# Shaping a nanobody against a thioredoxin family protein

A binder that covers a polar protein surface must make up for the water it displaces. This site, on a thioredoxin family protein from Halothiobacillus sp., mixes acidic side chains and exposed loop backbone with small nonpolar patches, so hydrogen bonding, charge and packing must be satisfied together.

Target sequence: MGNGFYPDEWANVELKHLMQGSTLKQQTMDELKAAHPALFVLFGGIHCGVCQVIKPKLETLLSKNFPDIAFVYFDCEQHPDICGQSRVFSLPTIRFFLEGQLSLEKSRVFSLKELAQDIDRLYRLWHQ

Starting nanobody (VHH): EVQLVESGGGLVQAGGSLRLSCVASGITLGKSSTAWYRQPPGNERDWVATIYRDRTRYADSVKGRFTVSRDNAKNTLYLQMNSLEPEDTATYYCWDRRNHIWGQGTLVTVSS

Folding the sequences together gives this model.
Amino acid sequence: MGNGFYPDEWANVELKHLMQGSTLKQQTMDELKAAHPALFVLFGGIHCGVCQVIKPKLETLLSKNFPDIAFVYFDCEQHPDICGQSRVFSLPTIRFFLEGQLSLEKSRVFSLKELAQDIDRLYRLWHQ
Amino acid sequence: EVQLVESGGGLVQAGGSLRLSCVASGITLGKSSTAWYRQPPGNERDWVATIYRDRTRYADSVKGRFTVSRDNAKNTLYLQMNSLEPEDTATYYCWDRRNHIWGQGTLVTVSS
């Protein structure tokens, strides 16, 4: 049963035009960074237990507290090409981009409380 | 009662120009990232341009031909389309990131 791990269902961004059959086009990350001034990406996997726990928590946190941040989830088992091209070495990995530039990155083990504080600080500076 | 309403679509010959408008009510466009998307007949909705504050970004297919701008006094987003090609034929949508809202769309048809 599908539980919303599809990029376009979960990510609240339009991704269908970036699909080429069952794979994502090579320019996907460049276009997402260009189209969305604030972009938060979670790289995960269906067999990553930590990813499954934090994914819904991040979705709730971002949608409620940071409405200007676009949120995208990539399952690295479904889309190994984008995770490979992004040089994702461990799961979960989050990357937060502001104006196309990487502003925050965390991998494997991190505090959601500290992550929320870091996002809040960056978000406020970006909106000043 | 947040609403985005596009207008300005129509039939134009290749090489021509057209300006689309997106009037917002219930929100202030200058505070949010807003964008133009387009849906060609039988295809998925495709990103065209984004404006946030004083920055604009464009899809490669429209760079140099299209210009997005905003008039804060009129709470209106514009898309100036020059050097139109038949491949630009689509329904054009205005979108607001903060409120996750789309307009109803305006049809642009570019004939050869």
């Amino acid at each position: 049963m599908g539980n919303g791990f599809y990029p376009d269902e979960w990510a609240n961004v339009e991704l269908k035009h970036l699909m080429q059959g069952s794979t994502l086009k090579q320019q996907t990350m460049d276009e997402l960074k260009a189209a969305h001034p604030a972009l938060f990406v979670l790289f995960g996997g269906i067999h990553c237990g930590v990813c499954q726990v934090i994914k819904p928590k991040l979705e709730t946190l971002l949608s409620k507290n940071f409405p200007d941040i676009a949120f995208v989830y990539f399952d690295c088992e479904q889309h190994p090409d984008i995770c490979g091209q992004s040089r994702v070495f461990s799961l979960p990995t989050i990357r937060f981009f502001l104006e196309g530039q990487l502003s925050l990155e965390k991998s494997r083990v991190f505090s959601l409380k500290e992550l929320a504080q870091d996002i809040d600080r960056l978000y406020r500076l970006w909106h000043q | 009662e947040v609403q985005l309403v596009e207008s300005g679509g129509g039939l134009v010959q290749a090489g021509g120009s057209l300006r689309l408008s997106c009037v917002a009510s219930g929100i202030t466009l200058g505070k949010s990232s807003t964008a133009w998307y387009r849906q060609p007949p039988g295809n998925e909705r495709d990103w065209v341009a984004t404006i946030y504050r004083d920055r604009t970004r464009y899809a490669d297919s429209v760079k140099g031909r299209f210009t997005v701008s905003r008039d804060n006094a009129k709470n209106t987003l514009y898309l100036q389309m020059n050097s139109l090609e038949p491949e630009d034929t689509a329904t054009y949508y205005c979108w607001d990131r903060r409120n996750h809202i789309w307009g109803q769309g305006t049809l642009v048809t570019v004939s050869s």

All structures and binding outcomes here were computed, and none was measured. Numbering is sequential along each chain, without an antibody numbering scheme. Substitutions always belong to the binder, and each trial was compared with the baseline, the best design up to that point.

## The CDR2 and CDR3 contacts

Trial 1 made Y52->R + R97->F + H100->K. In CDR2, Y52 packed against target P37 and W126 and hydrogen-bonded to H127. In CDR3, R97 hydrogen-bonded to target N12 and lay against D68 and A70, while H100 touched N12. The variant was predicted to bind far worse, and no reliable complex emerged. Phenylalanine cannot supply arginine's hydrogen bonds, which may have contributed.

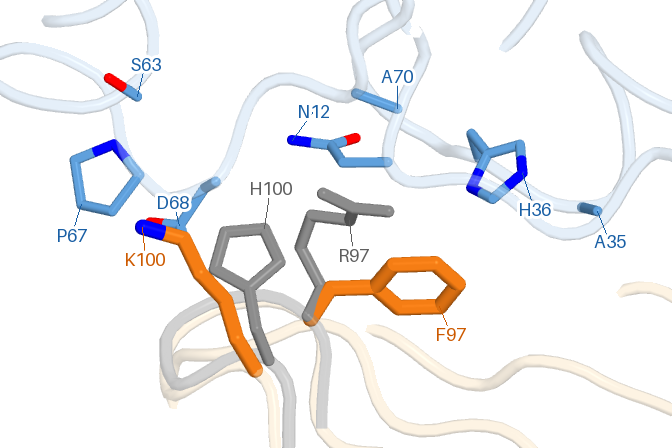
R97->F + H100->K overlaid on the baseline pose near target N12 and D68, with old side chains gray, new ones orange and target residues blue. Throughout, dashed lines are the polar contacts of just the one model drawn; a bond that most other predictions lack is treated as absent in the text.

Trial 2, Y52->N + R53->P, changed the tyrosine and its neighbor, which hydrogen-bonded to the backbone of target W126 and H127. This was predicted to be severely damaging and left the binding mode uncertain. Proline has no hydrogen-bond donor and could also have distorted CDR2.

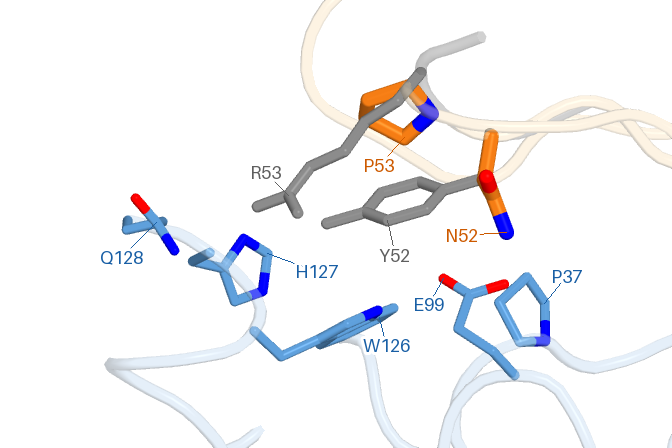
Y52->N + R53->P overlaid on the baseline pose near target P37, W126 and H127.

In trial 3, K31->A + R57->H + R97->G altered a CDR1 lysine grazing target D68 and H127, a CDR2 arginine resting on A34, and the arginine beside N12. Predicted binding fell sharply, without a dependable pose. Glycine probably left the target's D68 and A70 uncovered.

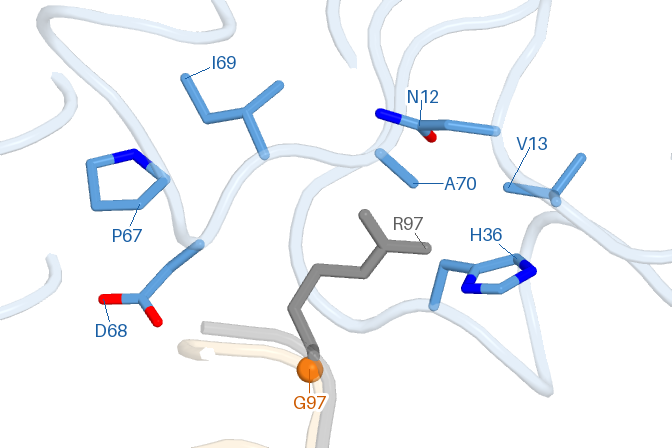
R97->G overlaid on the baseline pose near target N12, D68 and A70.

## Around target P37 and the C-terminus

Trial 4 combined S33->E + T50->I + R53->L. Binder S33 and T50 both touched target P37, T50 hydrogen-bonded to the A35 backbone, and R53 held the target's C-terminal segment. The set was predicted to be highly damaging, and its placement was unresolved. Neither isoleucine nor leucine could have preserved the side-chain hydrogen bonds.

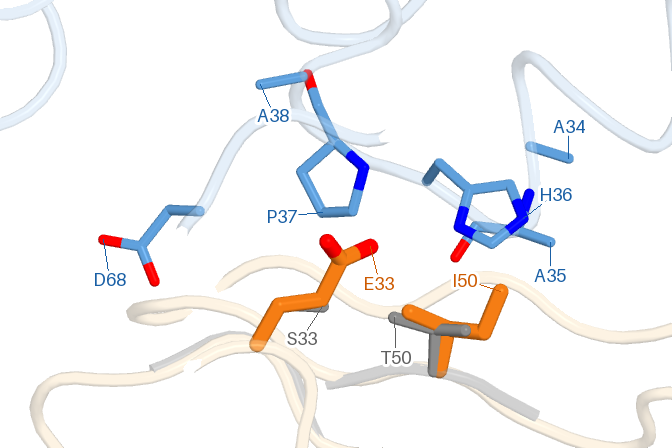
S33->E + T50->I overlaid on the baseline pose near target A35 and P37.

Trial 5 paired R53's replacement with changes to CDR1 residues that only brushed target D68 or H127: K31->I + S32->V + R53->E. Much worse binding was predicted. The nanobody shifted, I31 had no steady partner, V32 still grazed D68, and E53 scarcely reached H127. A carboxylate cannot donate hydrogen bonds to backbone carbonyls, a plausible cause.

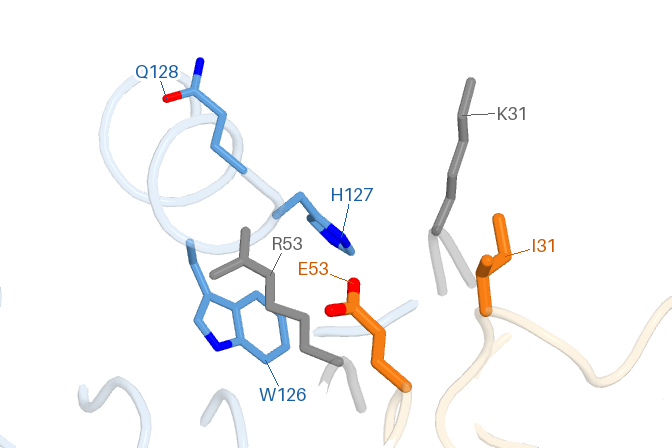
R53->E + K31->I, shown with target W126, H127 and Q128.

Trial 6, S32->D + Y52->I + R55->N, replaced the serine near target D68, the tyrosine on P37, and a CDR2 arginine salt-bridged to E99. It too was predicted to bind far worse and yielded no trustworthy structure. Losing the salt bridge and placing an acid near D68 may both have hurt.

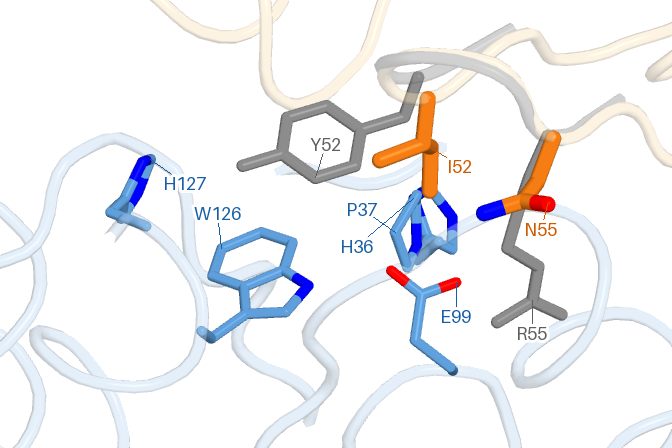
Y52->I + R55->N overlaid on the baseline pose near target P37, E99 and W126.

Trial 7 introduced Y52->T + R53->Q + H100->Q at residues touching target W126, H127 and N12. The predicted damage was large, with no convincing pose. The shorter CDR2 side chains may have fallen short of the target's C-terminus.

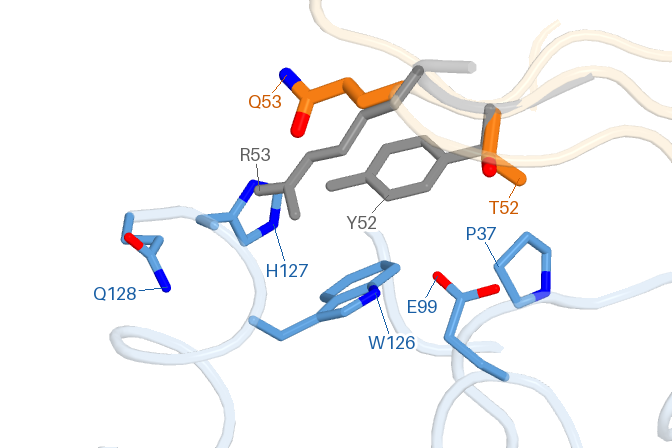
Y52->T + R53->Q overlaid on the baseline pose near target W126 and H127.

Trial 8 made S33->V + Y52->F + R98->Y. The first two positions flanked target P37, while R98 in CDR3 packed against P67 and formed a salt bridge with D68. The variant was predicted to bind much worse and could not be placed reliably. Both the tyrosine hydroxyl and the charge pairing were gone, so either might explain it.

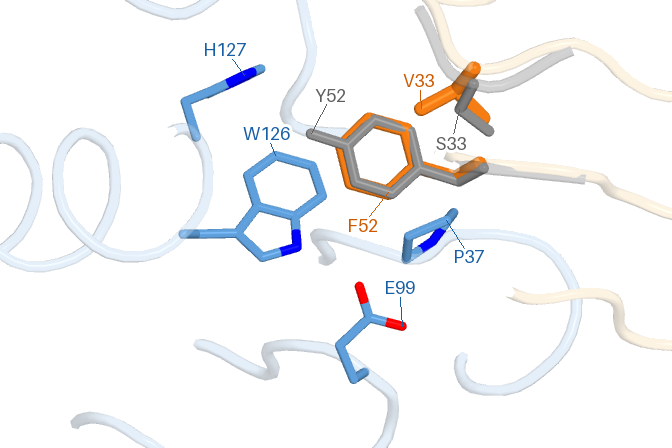
Y52->F + S33->V overlaid on the baseline pose near target P37 and W126.

In trial 9, Y52->F + R53->S + R57->L changed the residues hydrogen-bonded to target H127 and the one lying on A34. This was predicted to be strongly damaging, again without a clear complex. Keeping the aromatic ring was apparently insufficient when CDR2 lost so many donor groups.

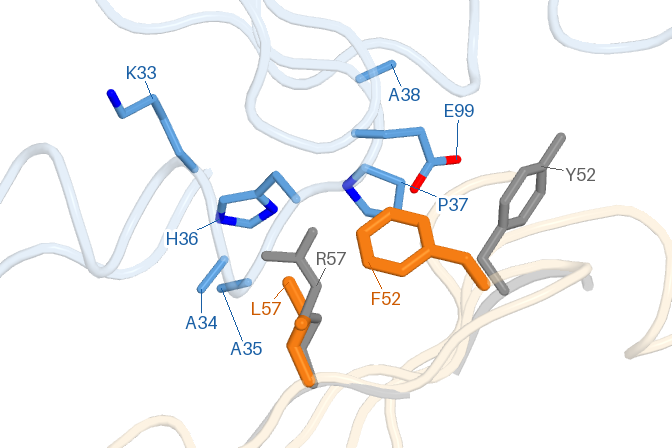
Y52->F + R57->L overlaid on the baseline pose near target A34, P37 and E99.

Trial 10, R53->K + H100->K, replaced the arginine bonded to the target's W126 and H127 backbone and the histidine on N12. The pair was predicted to be advantageous and became the baseline. K53 bonded to the backbone of target H127 and Q128, and K100 touched V13. As the nanobody shifted, its framework traded contacts around target E14 and H17 for T23 to K25. Lysine preserved a long, positive donor at 53, which probably allowed this, although neither substitution was tested alone.

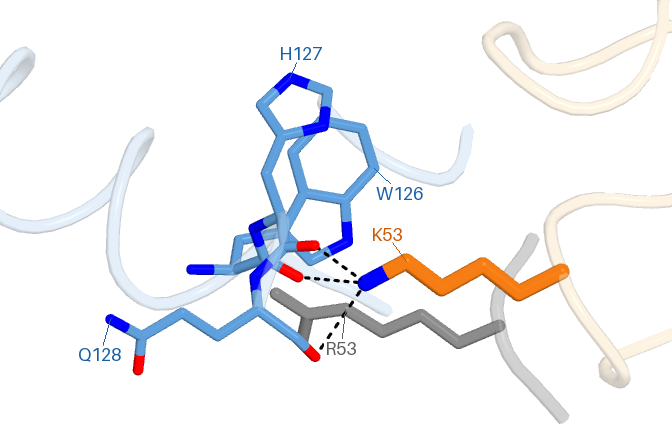
R53->K beside target W126, H127 and Q128.

## CDR3 and the loop around target D68

Trial 11 made R97->N + R98->N + K100->N. R97 now paired with target E9 while covering D68 and A70, R98 paired with D68, and K100 touched V13. Predicted binding was far worse, and no credible pose remained. Stripping so much charge and reach from CDR3 probably suited this acidic region poorly.

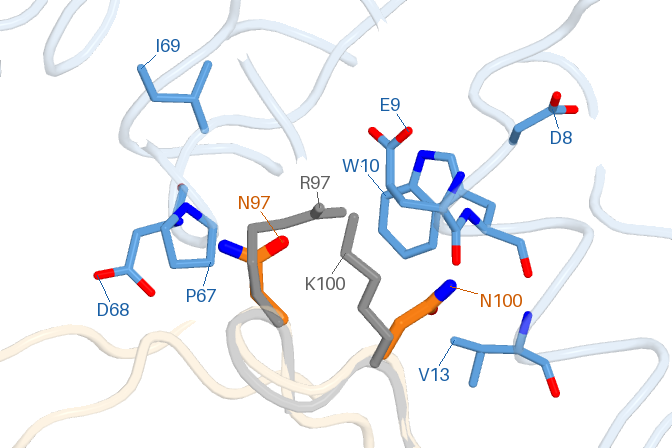
R97->N + K100->N overlaid on the baseline pose near target E9, V13 and D68.

Trial 12, S33->D + Y52->T + R97->W, changed residues on target P37 and the arginine paired with E9. It was predicted to be very damaging, with the complex left undefined. Aspartate beside nonpolar P37 or crowding by tryptophan could have been responsible.

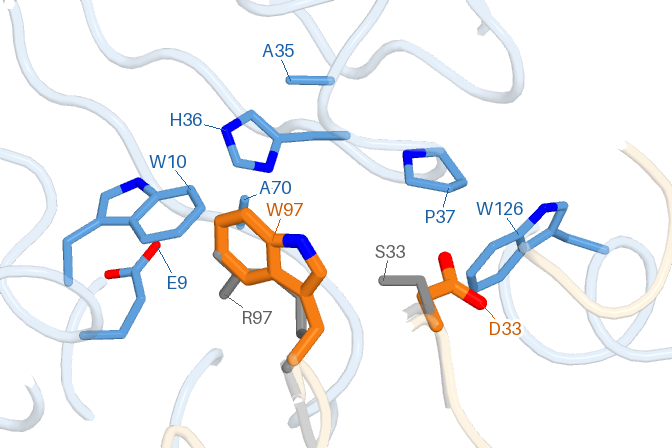
R97->W + S33->D overlaid on the baseline pose near target E9, P37 and A70.

Trial 13 tested R57->Q + R97->H + K100->S. In this baseline, R57 touched target A34 and formed a salt bridge with E99, R97 paired with E9, and K100 met V13. The variant was predicted to bind worse. In a shifted pose, Q57 kept only A34, H97 covered D68 and A70 and bonded to the I69 backbone, and S100 touched K16. The lost salt bridges may have gone without enough compensation.

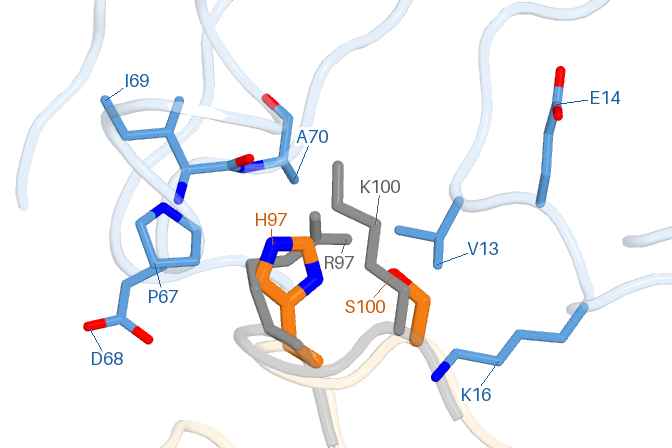
R97->H + K100->S near target V13, K16, D68 and I69.

Trial 14 made Y52->R + R57->N + R97->M, replacing the tyrosine on target P37 and W126 and the arginines paired with E99 and E9. Better binding was predicted, and all three substitutions were carried forward. With another shift, R52 kept the packing, bonded to the W126 backbone and took up a salt bridge with E99. N57 bonded to the A34 backbone, and M97 covered D68 and A70. R52 plausibly took over the charge pairing of R57. Because Y52->R also appeared in trial 1, its value seems to depend on the accompanying residues.

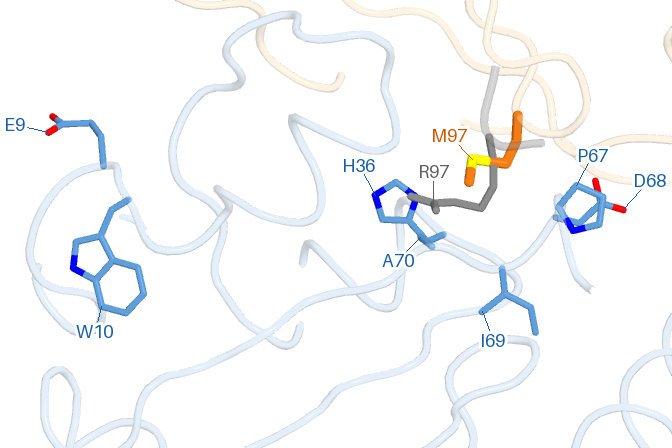
R97->M near target E9, D68 and A70.

## Where CDR1, CDR2 and CDR3 meet the target

Trial 15, S32->R + N57->H + K100->S, altered the serine grazing target D68 and residues bonded to the backbone of A34 and, in this pose, P67. A large loss of binding was predicted, without a reliable structure. Serine was probably too short to reach P67, and histidine may have fitted poorly against A34.

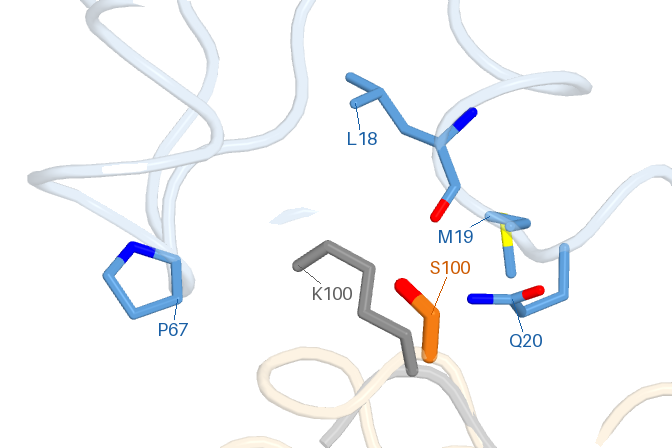
K100->S overlaid on the baseline pose near target Q20 and P67.

Trial 16 combined S32->F + T50->K + R52->Q at the serine near target D68, the threonine bonded to A35, and the arginine paired with E99. The combination was predicted to be severely damaging and gave no settled pose. Lysine may have crowded threonine's small niche, while glutamine could not maintain the salt bridge.

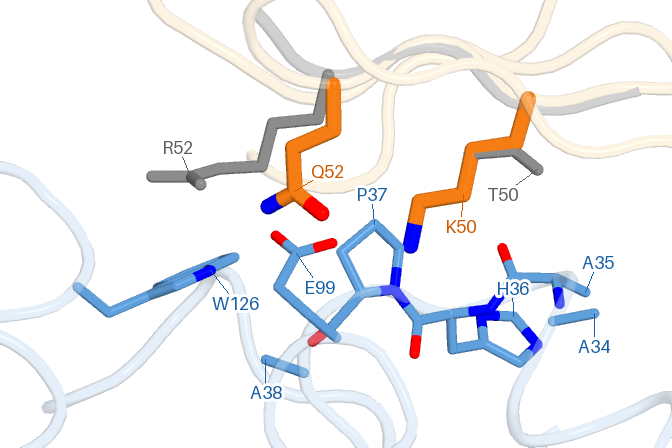
R52->Q + T50->K overlaid on the baseline pose near target A35, P37 and E99.

In trial 17, T28->I + R52->H + M97->D changed a CDR1 residue with no steady partner, the arginine paired with target E99, and the methionine over D68 and A70. The result was predicted to bind worse. I28 remained out of contact, H52 packed against P37 and W126 without the polar bonds, and D97 only skimmed H36, P67 and D68. Repulsion from D68 and the lost E99 pairing are both likely contributors.

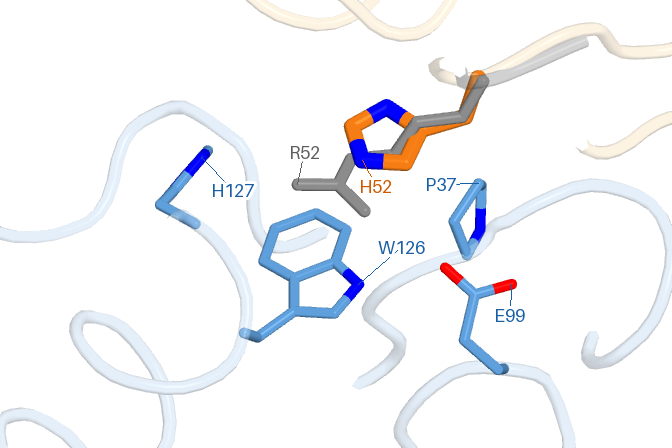
R52->H beside target P37, E99 and W126.

Trial 18 made K31->Q + K53->R + M97->Q. K31 brushed target D68, K53 bonded to the Q128 backbone, and M97 packed against D68 and A70. The set was predicted to be advantageous and was kept. Q31 remained marginal, while R53 bonded to the backbone of both H127 and Q128. Q97 retained methionine's packing and added hydrogen bonds to the backbone of P67 and I69. These extra backbone bonds probably explain the gain, though their shares cannot be separated.

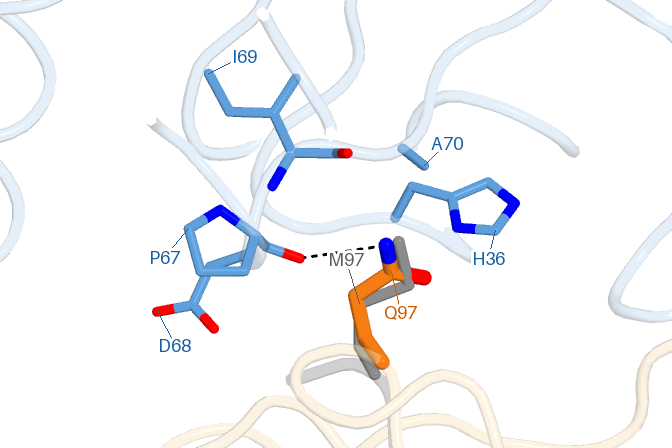
M97->Q beside target P67, D68, I69 and A70.

## What the target wants

The design from trial 18 was the best overall, with a confidently modelled interface and far better predicted binding than the start. It carried K31->Q + Y52->R + R57->N + R97->Q + H100->K, with position 53 restored to arginine.

Final sequence: EVQLVESGGGLVQAGGSLRLSCVASGITLGQSSTAWYRQPPGNERDWVATIRRDRTNYADSVKGRFTVSRDNAKNTLYLQMNSLEPEDTATYYCWDQRNKIWGQGTLVTVSS

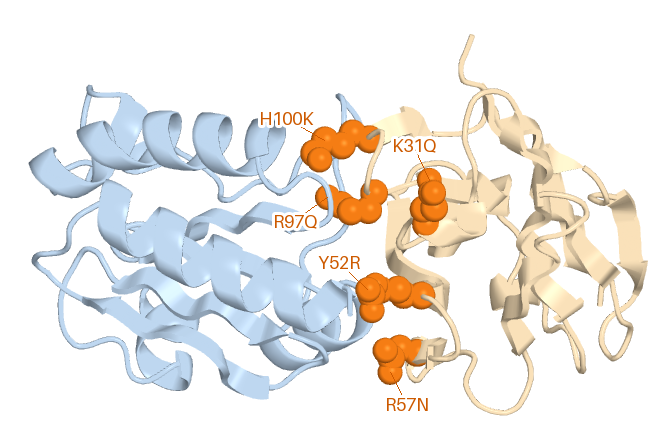
The final complex, with the target pale blue, the binder pale orange and side chains that differ from the start as orange spheres.

The predictions favor long side chains that pack and donate hydrogen bonds at once. In CDR2, that means arginine at binder position 52, covering target P37 and W126 while joining R55 at E99, and arginine or lysine at 53 for the C-terminal backbone. Compact polar T50 and N57 suit the backbone of target A35 and A34, with small S33 beside P37.

In CDR3, they favor glutamine at 97 along target P67 to A70, R98 opposite D68, and K100 reaching the P67 backbone. Binder framework residues Y37, E44 to D46 and W102 complete the interface along target M19 to K25, with W47 on A34 and A35.

The modelled outcomes argue against acids near target D68, P37 or the C-terminus, against losing the long positive donor at binder 53, and against large aromatics at 97. Every trial changed several residues, so these preferences are best supported in combination.